# Mutations at the interface between a minibinder and a pyridoxamine 5'-phosphate oxidase family protein

The target is a pyridoxamine 5'-phosphate oxidase family protein from Actinomycetes, possibly a single domain of it.

Target sequence: MNAARGLPEEVAALLRGSPDADIRAAVAHAGAEQAFPFLTVDGHGCPHSALLSRTELEPAPATGLLLAVVSGTRTRANLERDGRAGLIAVHGTVCSHLTLRLVGSRVISGESGSVLGCAFAVESHTAASLDIPLSPLGFRADGHIARLARIEQWERTATALATLRSAYGGEV

Starting binder sequence: SEDDVDFSGGELLFESKSGIKVFKLKKGYVKLTFSSGEEVIFKPFNEEDREWLIEFFIDNFKDQ

All structures here are computed models, and each reported effect comes from a computed assessment of the interface rather than from a measurement.

## Strand 4 and the edge of the helix

For the V40L variant, we'd expect stronger binding than for the starting design. In the binder's fourth strand, V40 packs against target Y168. Leucine keeps that contact and also reaches target G170, while binder F34 loses its contacts with target A62, T63 and E171. The longer hydrophobic side chain may fit better against the target's C-terminal end. V40L is carried forward into the parent, meaning the best design so far, on which each new variant is built.

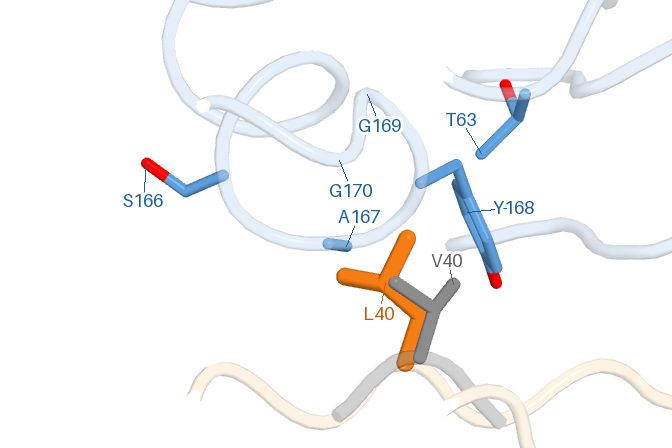
V40L beside target Y168 and G170, with the old side chain in gray, the new one in orange and target residues in blue. Each close-up shows one of several predicted models, with close polar atoms joined by dashes; the discussion ignores those that don't recur across predictions.

The binding prediction for E55Q is essentially unchanged from the parent's. Position 55 lies in the binder's helix, and neither glutamate nor glutamine makes a persistent contact with the target. The negative charge here appears dispensable, and the parent keeps E55.

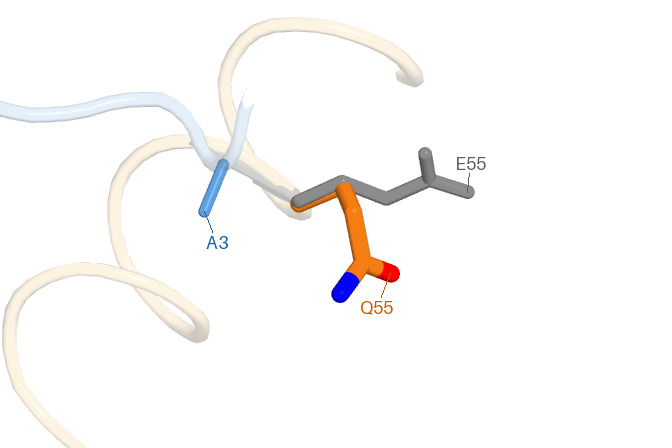
E55Q with target A3.

Following D59E, modelled binding to the target is about the same. Binder D59, further along the helix, forms a salt bridge with target R5, whereas the longer glutamate simply packs against that arginine. Either the packing compensates or the salt bridge contributes little, as is common for ion pairs open to solvent. D59 stays.

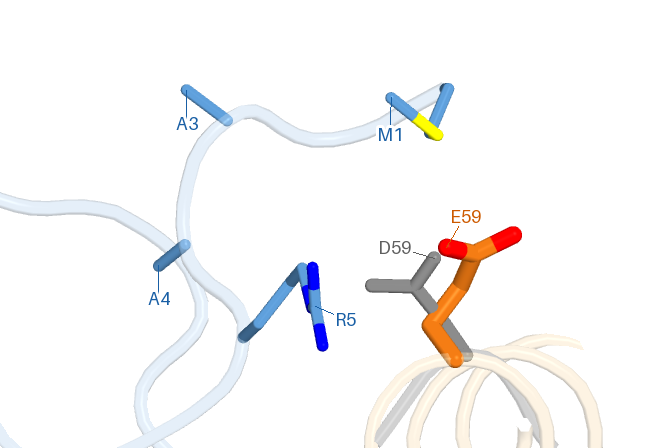
D59E with target A3, A4 and R5.

With E38Y, the binder is predicted to hold the target less firmly. In strand 4, binder E38 rests on target G170 and hydrogen bonds to the backbone of target E171. Tyrosine packs against both residues, but its hydrogen bond goes to the backbone of target S166. The ring's added packing may not make up for the original polar contact, and the mutation is dropped.

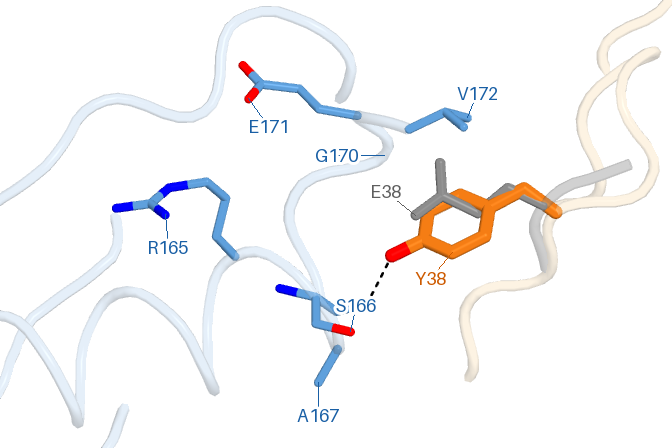
E38Y with target S166, G170 and E171.

For the I41L variant, expected binding is on par with the parent's. Binder I41 only grazes target Y168, and leucine makes similarly marginal contact with target A167 and Y168. Neighboring side chains in a strand point in opposite directions, which may be why this position has so little to do with the target despite lying next to binder L40. I41 is retained.

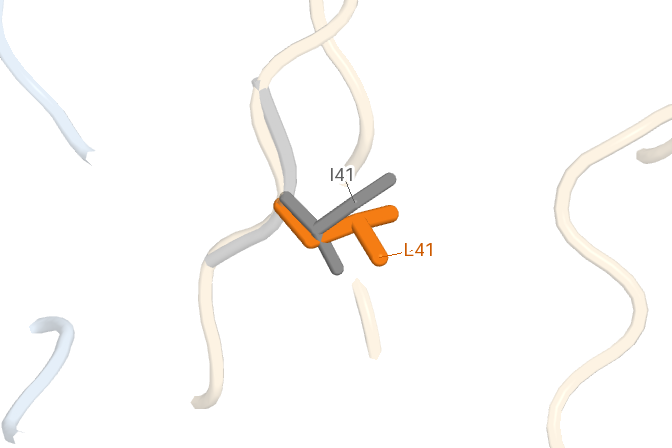
I41L, with no target residue close enough to be drawn.

## The helix face and the adjoining strand and loop

The prediction for F56L is weaker binding than the parent's. From the binder's helix, F56 packs against target R5, G6, L65 and A121, spanning the target's N-terminal loop and two of its strands. Leucine retains only the contact with target R5. Hydrophobic character alone therefore seems insufficient, and the site probably needs the reach and broad face of a ring. F56 stays.

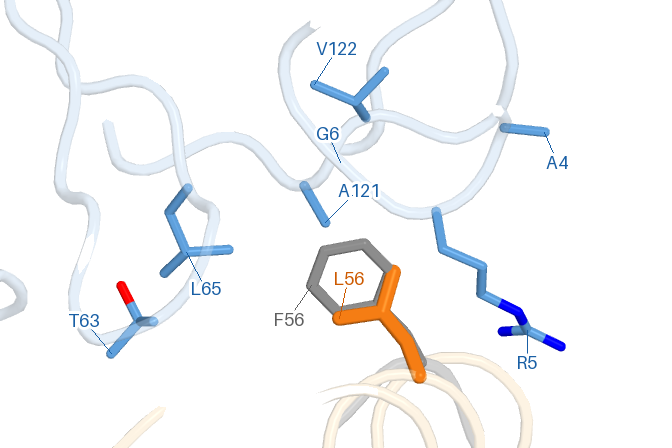
F56L with target R5, G6, L65 and A121.

Following K43V, computed binding is reduced. Binder K43 sits in the loop after strand 4 and makes a backbone-to-backbone hydrogen bond with target V103. Valine keeps the same bond, so the contacts do not explain the loss. A β-branched residue might suit the shape of this loop less well, but that is conjecture. The parent keeps K43.

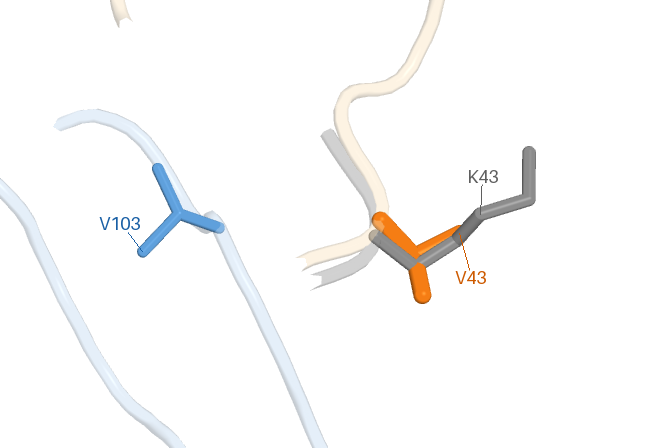
K43V with target V103.

With E38G, the modelled binder grips the target less firmly. Glycine gives up both the packing on target G170 and the hydrogen bond to the backbone of target E171, leaving no lasting contact. It also tends to destabilize strands. Glycine and tyrosine differ greatly in size yet both lose that hydrogen bond, which suggests that it matters in this parent. E38 is retained.

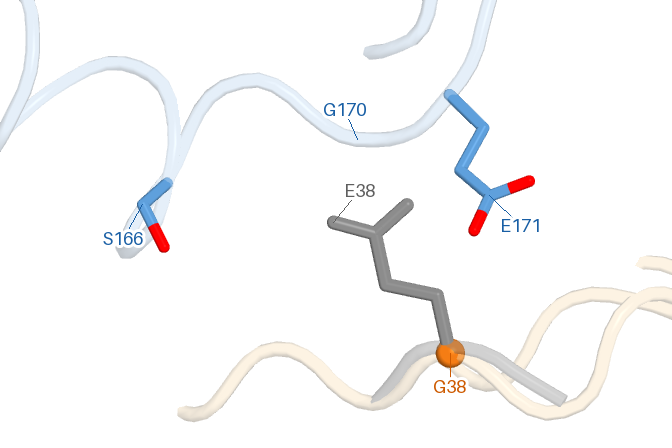
E38G with target G170 and E171.

For the D49Q variant, we'd expect binding to be far weaker than the parent's. Near the start of the binder's helix, D49 forms salt bridges with target R84 and R101. Neutral glutamine loses both and only brushes target R101. Two arginines side by side make a natural site for a carboxylate, and the large drop suggests that this pairing anchors the interface, although the mutation changes length as well as charge. D49 stays.

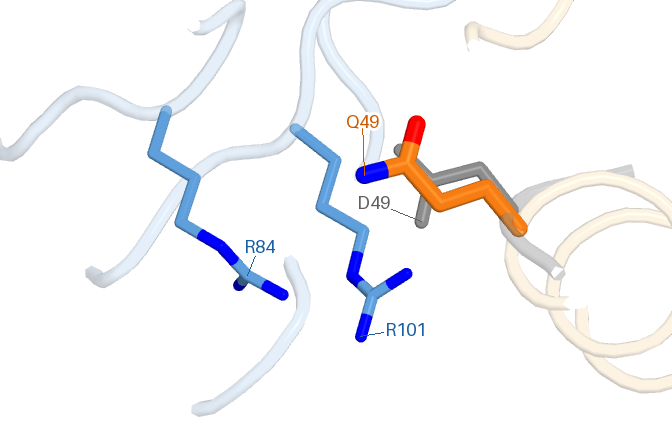
D49Q with target R84 and R101.

Predicted binding for F42S falls far below the parent's. In strand 4, binder F42 packs against target L65, V103 and Y168, a hydrophobic patch well suited to a phenyl ring. With serine, no reliable bound arrangement emerges, so new contacts cannot be described. A small polar side chain would presumably leave the patch uncovered and remove a central part of the interface. The mutation is discarded.

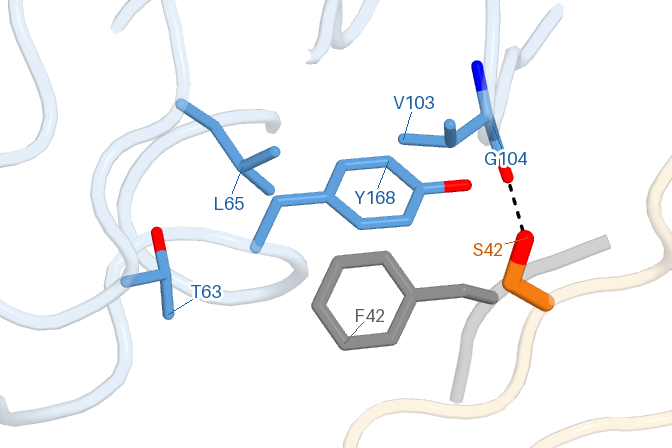
F42S with target L65, V103 and Y168.

## Helix positions and strands 3 and 4

Following F56W, predicted binding is roughly unaltered. Tryptophan keeps the phenylalanine's packing on target R5, L65 and A121, exchanges target G6 for G64, and hydrogen bonds to the backbone of target R5 and V122. Elsewhere, binder F61 gains contact with target T63, while binder W52 loses target V122. The site seems to accommodate a larger ring, with gains and losses that may cancel. F56 remains in the parent.

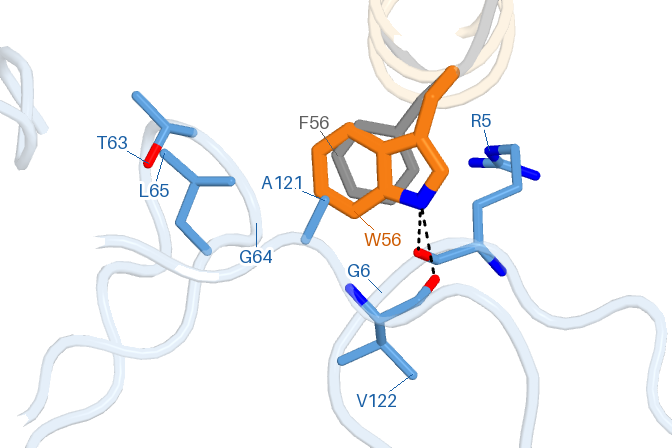
F56W with target R5, G64, L65, A121 and V122.

With F56Y, the binder is expected to hold the target about as firmly as the parent does. Tyrosine packs on target R5, G64, A121 and V122 and hydrogen bonds to the backbone of target G64 and V122. Packing on target G6 and L65 disappears, as does the contact between binder L40 and target G170. All three aromatic residues perform alike while leucine falls short, so the ring appears to matter more than any added hydrogen bond. F56 is again kept.

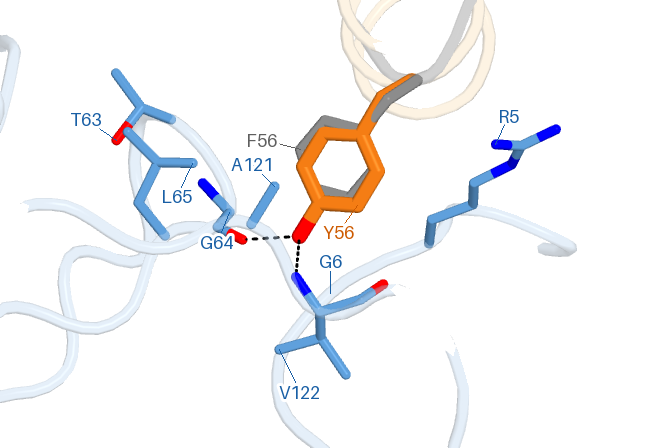
F56Y with target R5, G64, A121 and V122.

For the L40R variant, expected binding is much weaker than the parent's. Binder L40 packs on target Y168 and G170. Arginine instead lies against target A167, Y168 and G169 and hydrogen bonds to the backbone of target S166 and G169. Binder D49 gains packing on target R101, but binder E38 loses its packing on target G170. A likely explanation is that the new bonds cannot repay the cost of partly burying a charge where valine and leucine both fit. L40 stays.

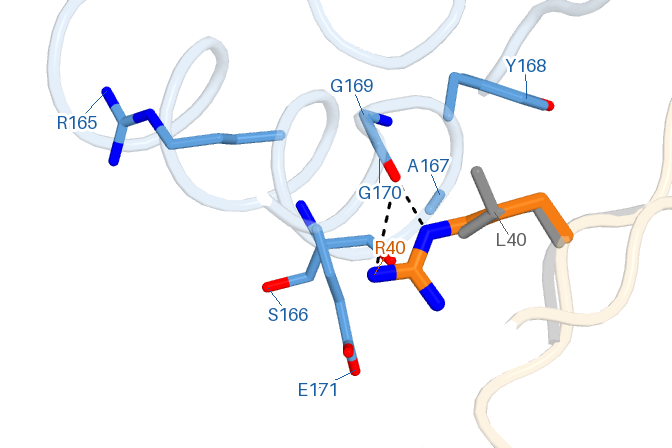
L40R with target S166, A167, Y168, G169 and G170.

The binding prediction for F34L is level with the parent's. In the binder's third strand, F34 packs only on target G170 in this parent, and leucine does the same. This modest contact apparently does not need an aromatic ring. With no predicted gain, F34 is retained.

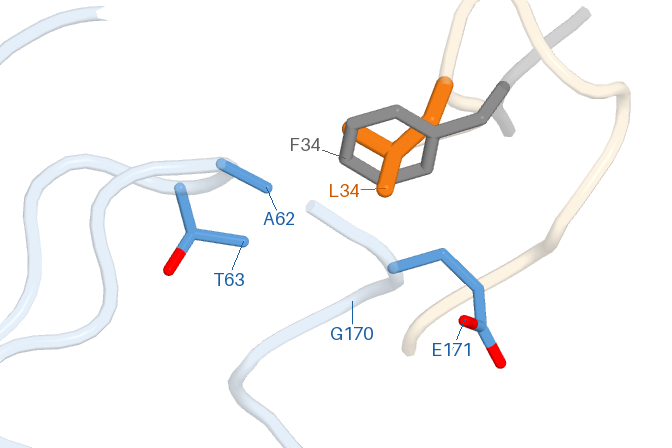
F34L with target A62, T63, G170 and E171.

Following L32F, modelled binding is reduced. Binder L32, also in strand 3, makes only slight contact with target T63. Phenylalanine packs fully against it, while binder F34 gains contact with target A62 and binder F61 with target T63. These additions do not account for a weaker result. The larger ring may crowd the binder's own core, but this is uncertain. The parent keeps L32.

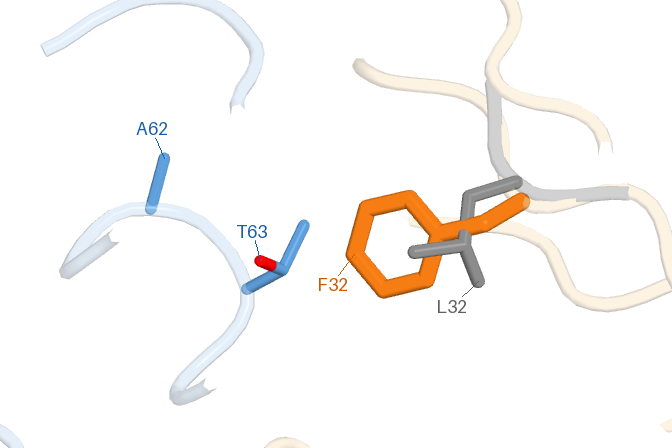
L32F with target A62 and T63.

## The helix along the target's loops and sheet

With E55I, the binder is predicted to hold the target just about as firmly. Binder E55 has no stable partner on the target, and isoleucine only skims target R5. Acidic, neutral polar and hydrophobic residues all give similar results here, consistent with a position outside the main contact surface. E55 stays.

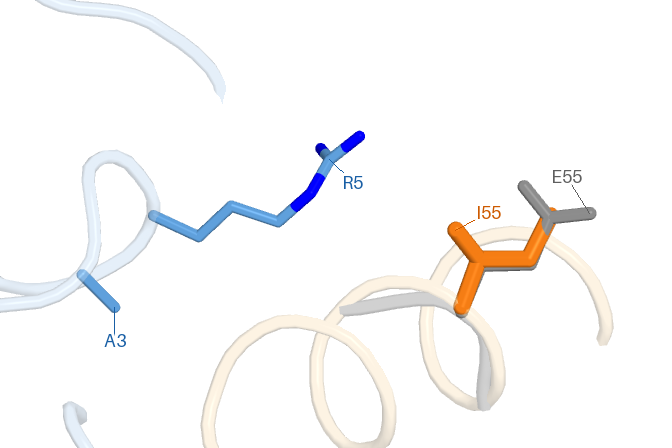
E55I with target A3 and R5.

For the N60F variant, we'd expect stronger binding than the parent's. Near the end of the binder's helix, N60 packs on target R5 and hydrogen bonds to the backbone of target G6. Phenylalanine gives up that bond but packs across target R5, G6, A62, T63 and G64, while binder L40 loses contact with target G170. Glycine and other small residues leave the backbone accessible, offering a surface on which a flat ring can lie. This broader coverage plausibly outweighs the lost hydrogen bond. N60F is carried forward into the new parent.

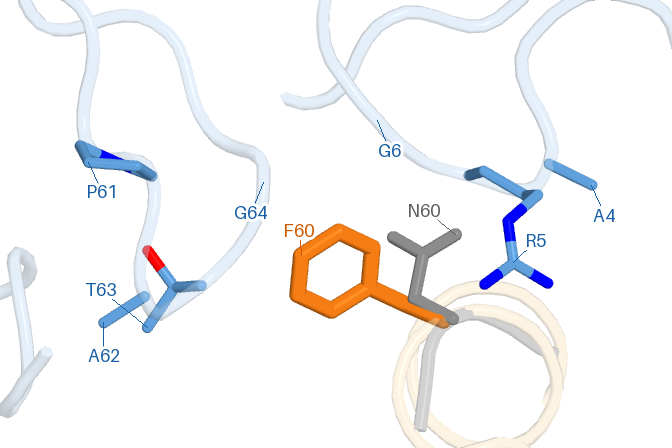
N60F with target R5, G6, A62, T63 and G64.

The prediction for W52E is weaker binding than the parent's. From the middle of the binder's helix, W52 lies across target R101, A121, V122 and E123. Glutamate loses all of this packing and makes only glancing contact with target R5. Binder F56 picks up target G64, but the salt bridge between binder D49 and target R84 is lost. The indole probably both covers the target's sheet and helps to position D49, whereas an acid could also be repelled by target E123. W52 is retained.

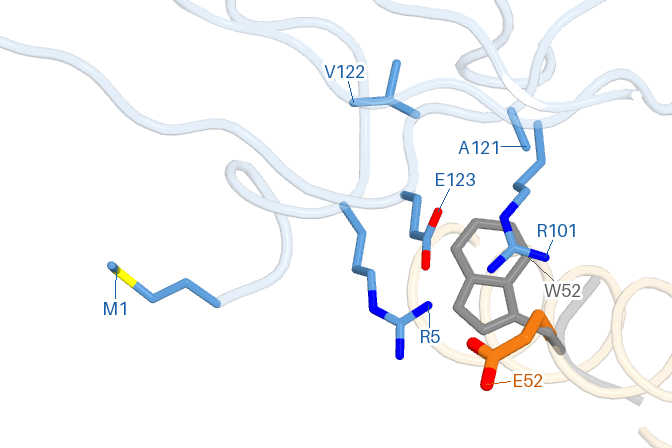
W52E with target R101, A121, V122 and E123.

## The assembled interface

The best design overall is V40L+N60F, which is predicted to bind far more strongly than the starting design and has a confidently modelled interface.

Final binder sequence: SEDDVDFSGGELLFESKSGIKVFKLKKGYVKLTFSSGEELIFKPFNEEDREWLIEFFIDFFKDQ

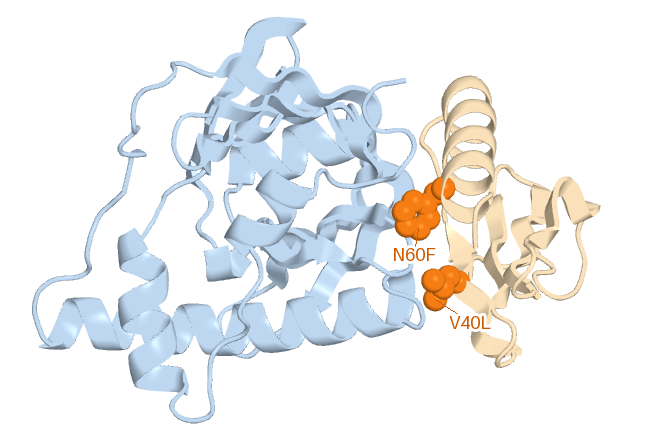
The whole final complex, with the target in pale blue, the binder in pale orange and the side chains that differ from the start as orange spheres.

## What this target wants from a binder

The predictions favor a hydrophobic center with a charged anchor beside it. Binder F42 covers target L65, V103 and Y168, and binder D49 pairs with target R84 and R101. Binder position 40, against target Y168, does better with leucine than with valine. Binder F45, L53 and F57 also pack on the target in the final model, although no variant tests them.

Along the binder's helix, the predictions favor aromatic rings: tryptophan at 52 over the target's sheet, phenylalanine, tyrosine or tryptophan at 56, and phenylalanine at 60 against the target's loops. Binder E38, K43 and L32 are preferred to the replacements tried, though the reasons are less clear, and E38 ends up close to the like charge of target E171. Binder positions 34, 41 and 59 tolerate conservative changes, and 55 tolerates varied chemistry.

The changes to avoid most, according to the predictions, are a small polar residue at binder position 42, loss of the acid at 49 and arginine at 40. Replacing the rings at 52 and 56 with glutamate and leucine, respectively, is also unfavorable. Extra contacts are no guarantee of a predicted gain: the mutations that help here place larger nonpolar side chains against target surface that can accommodate them.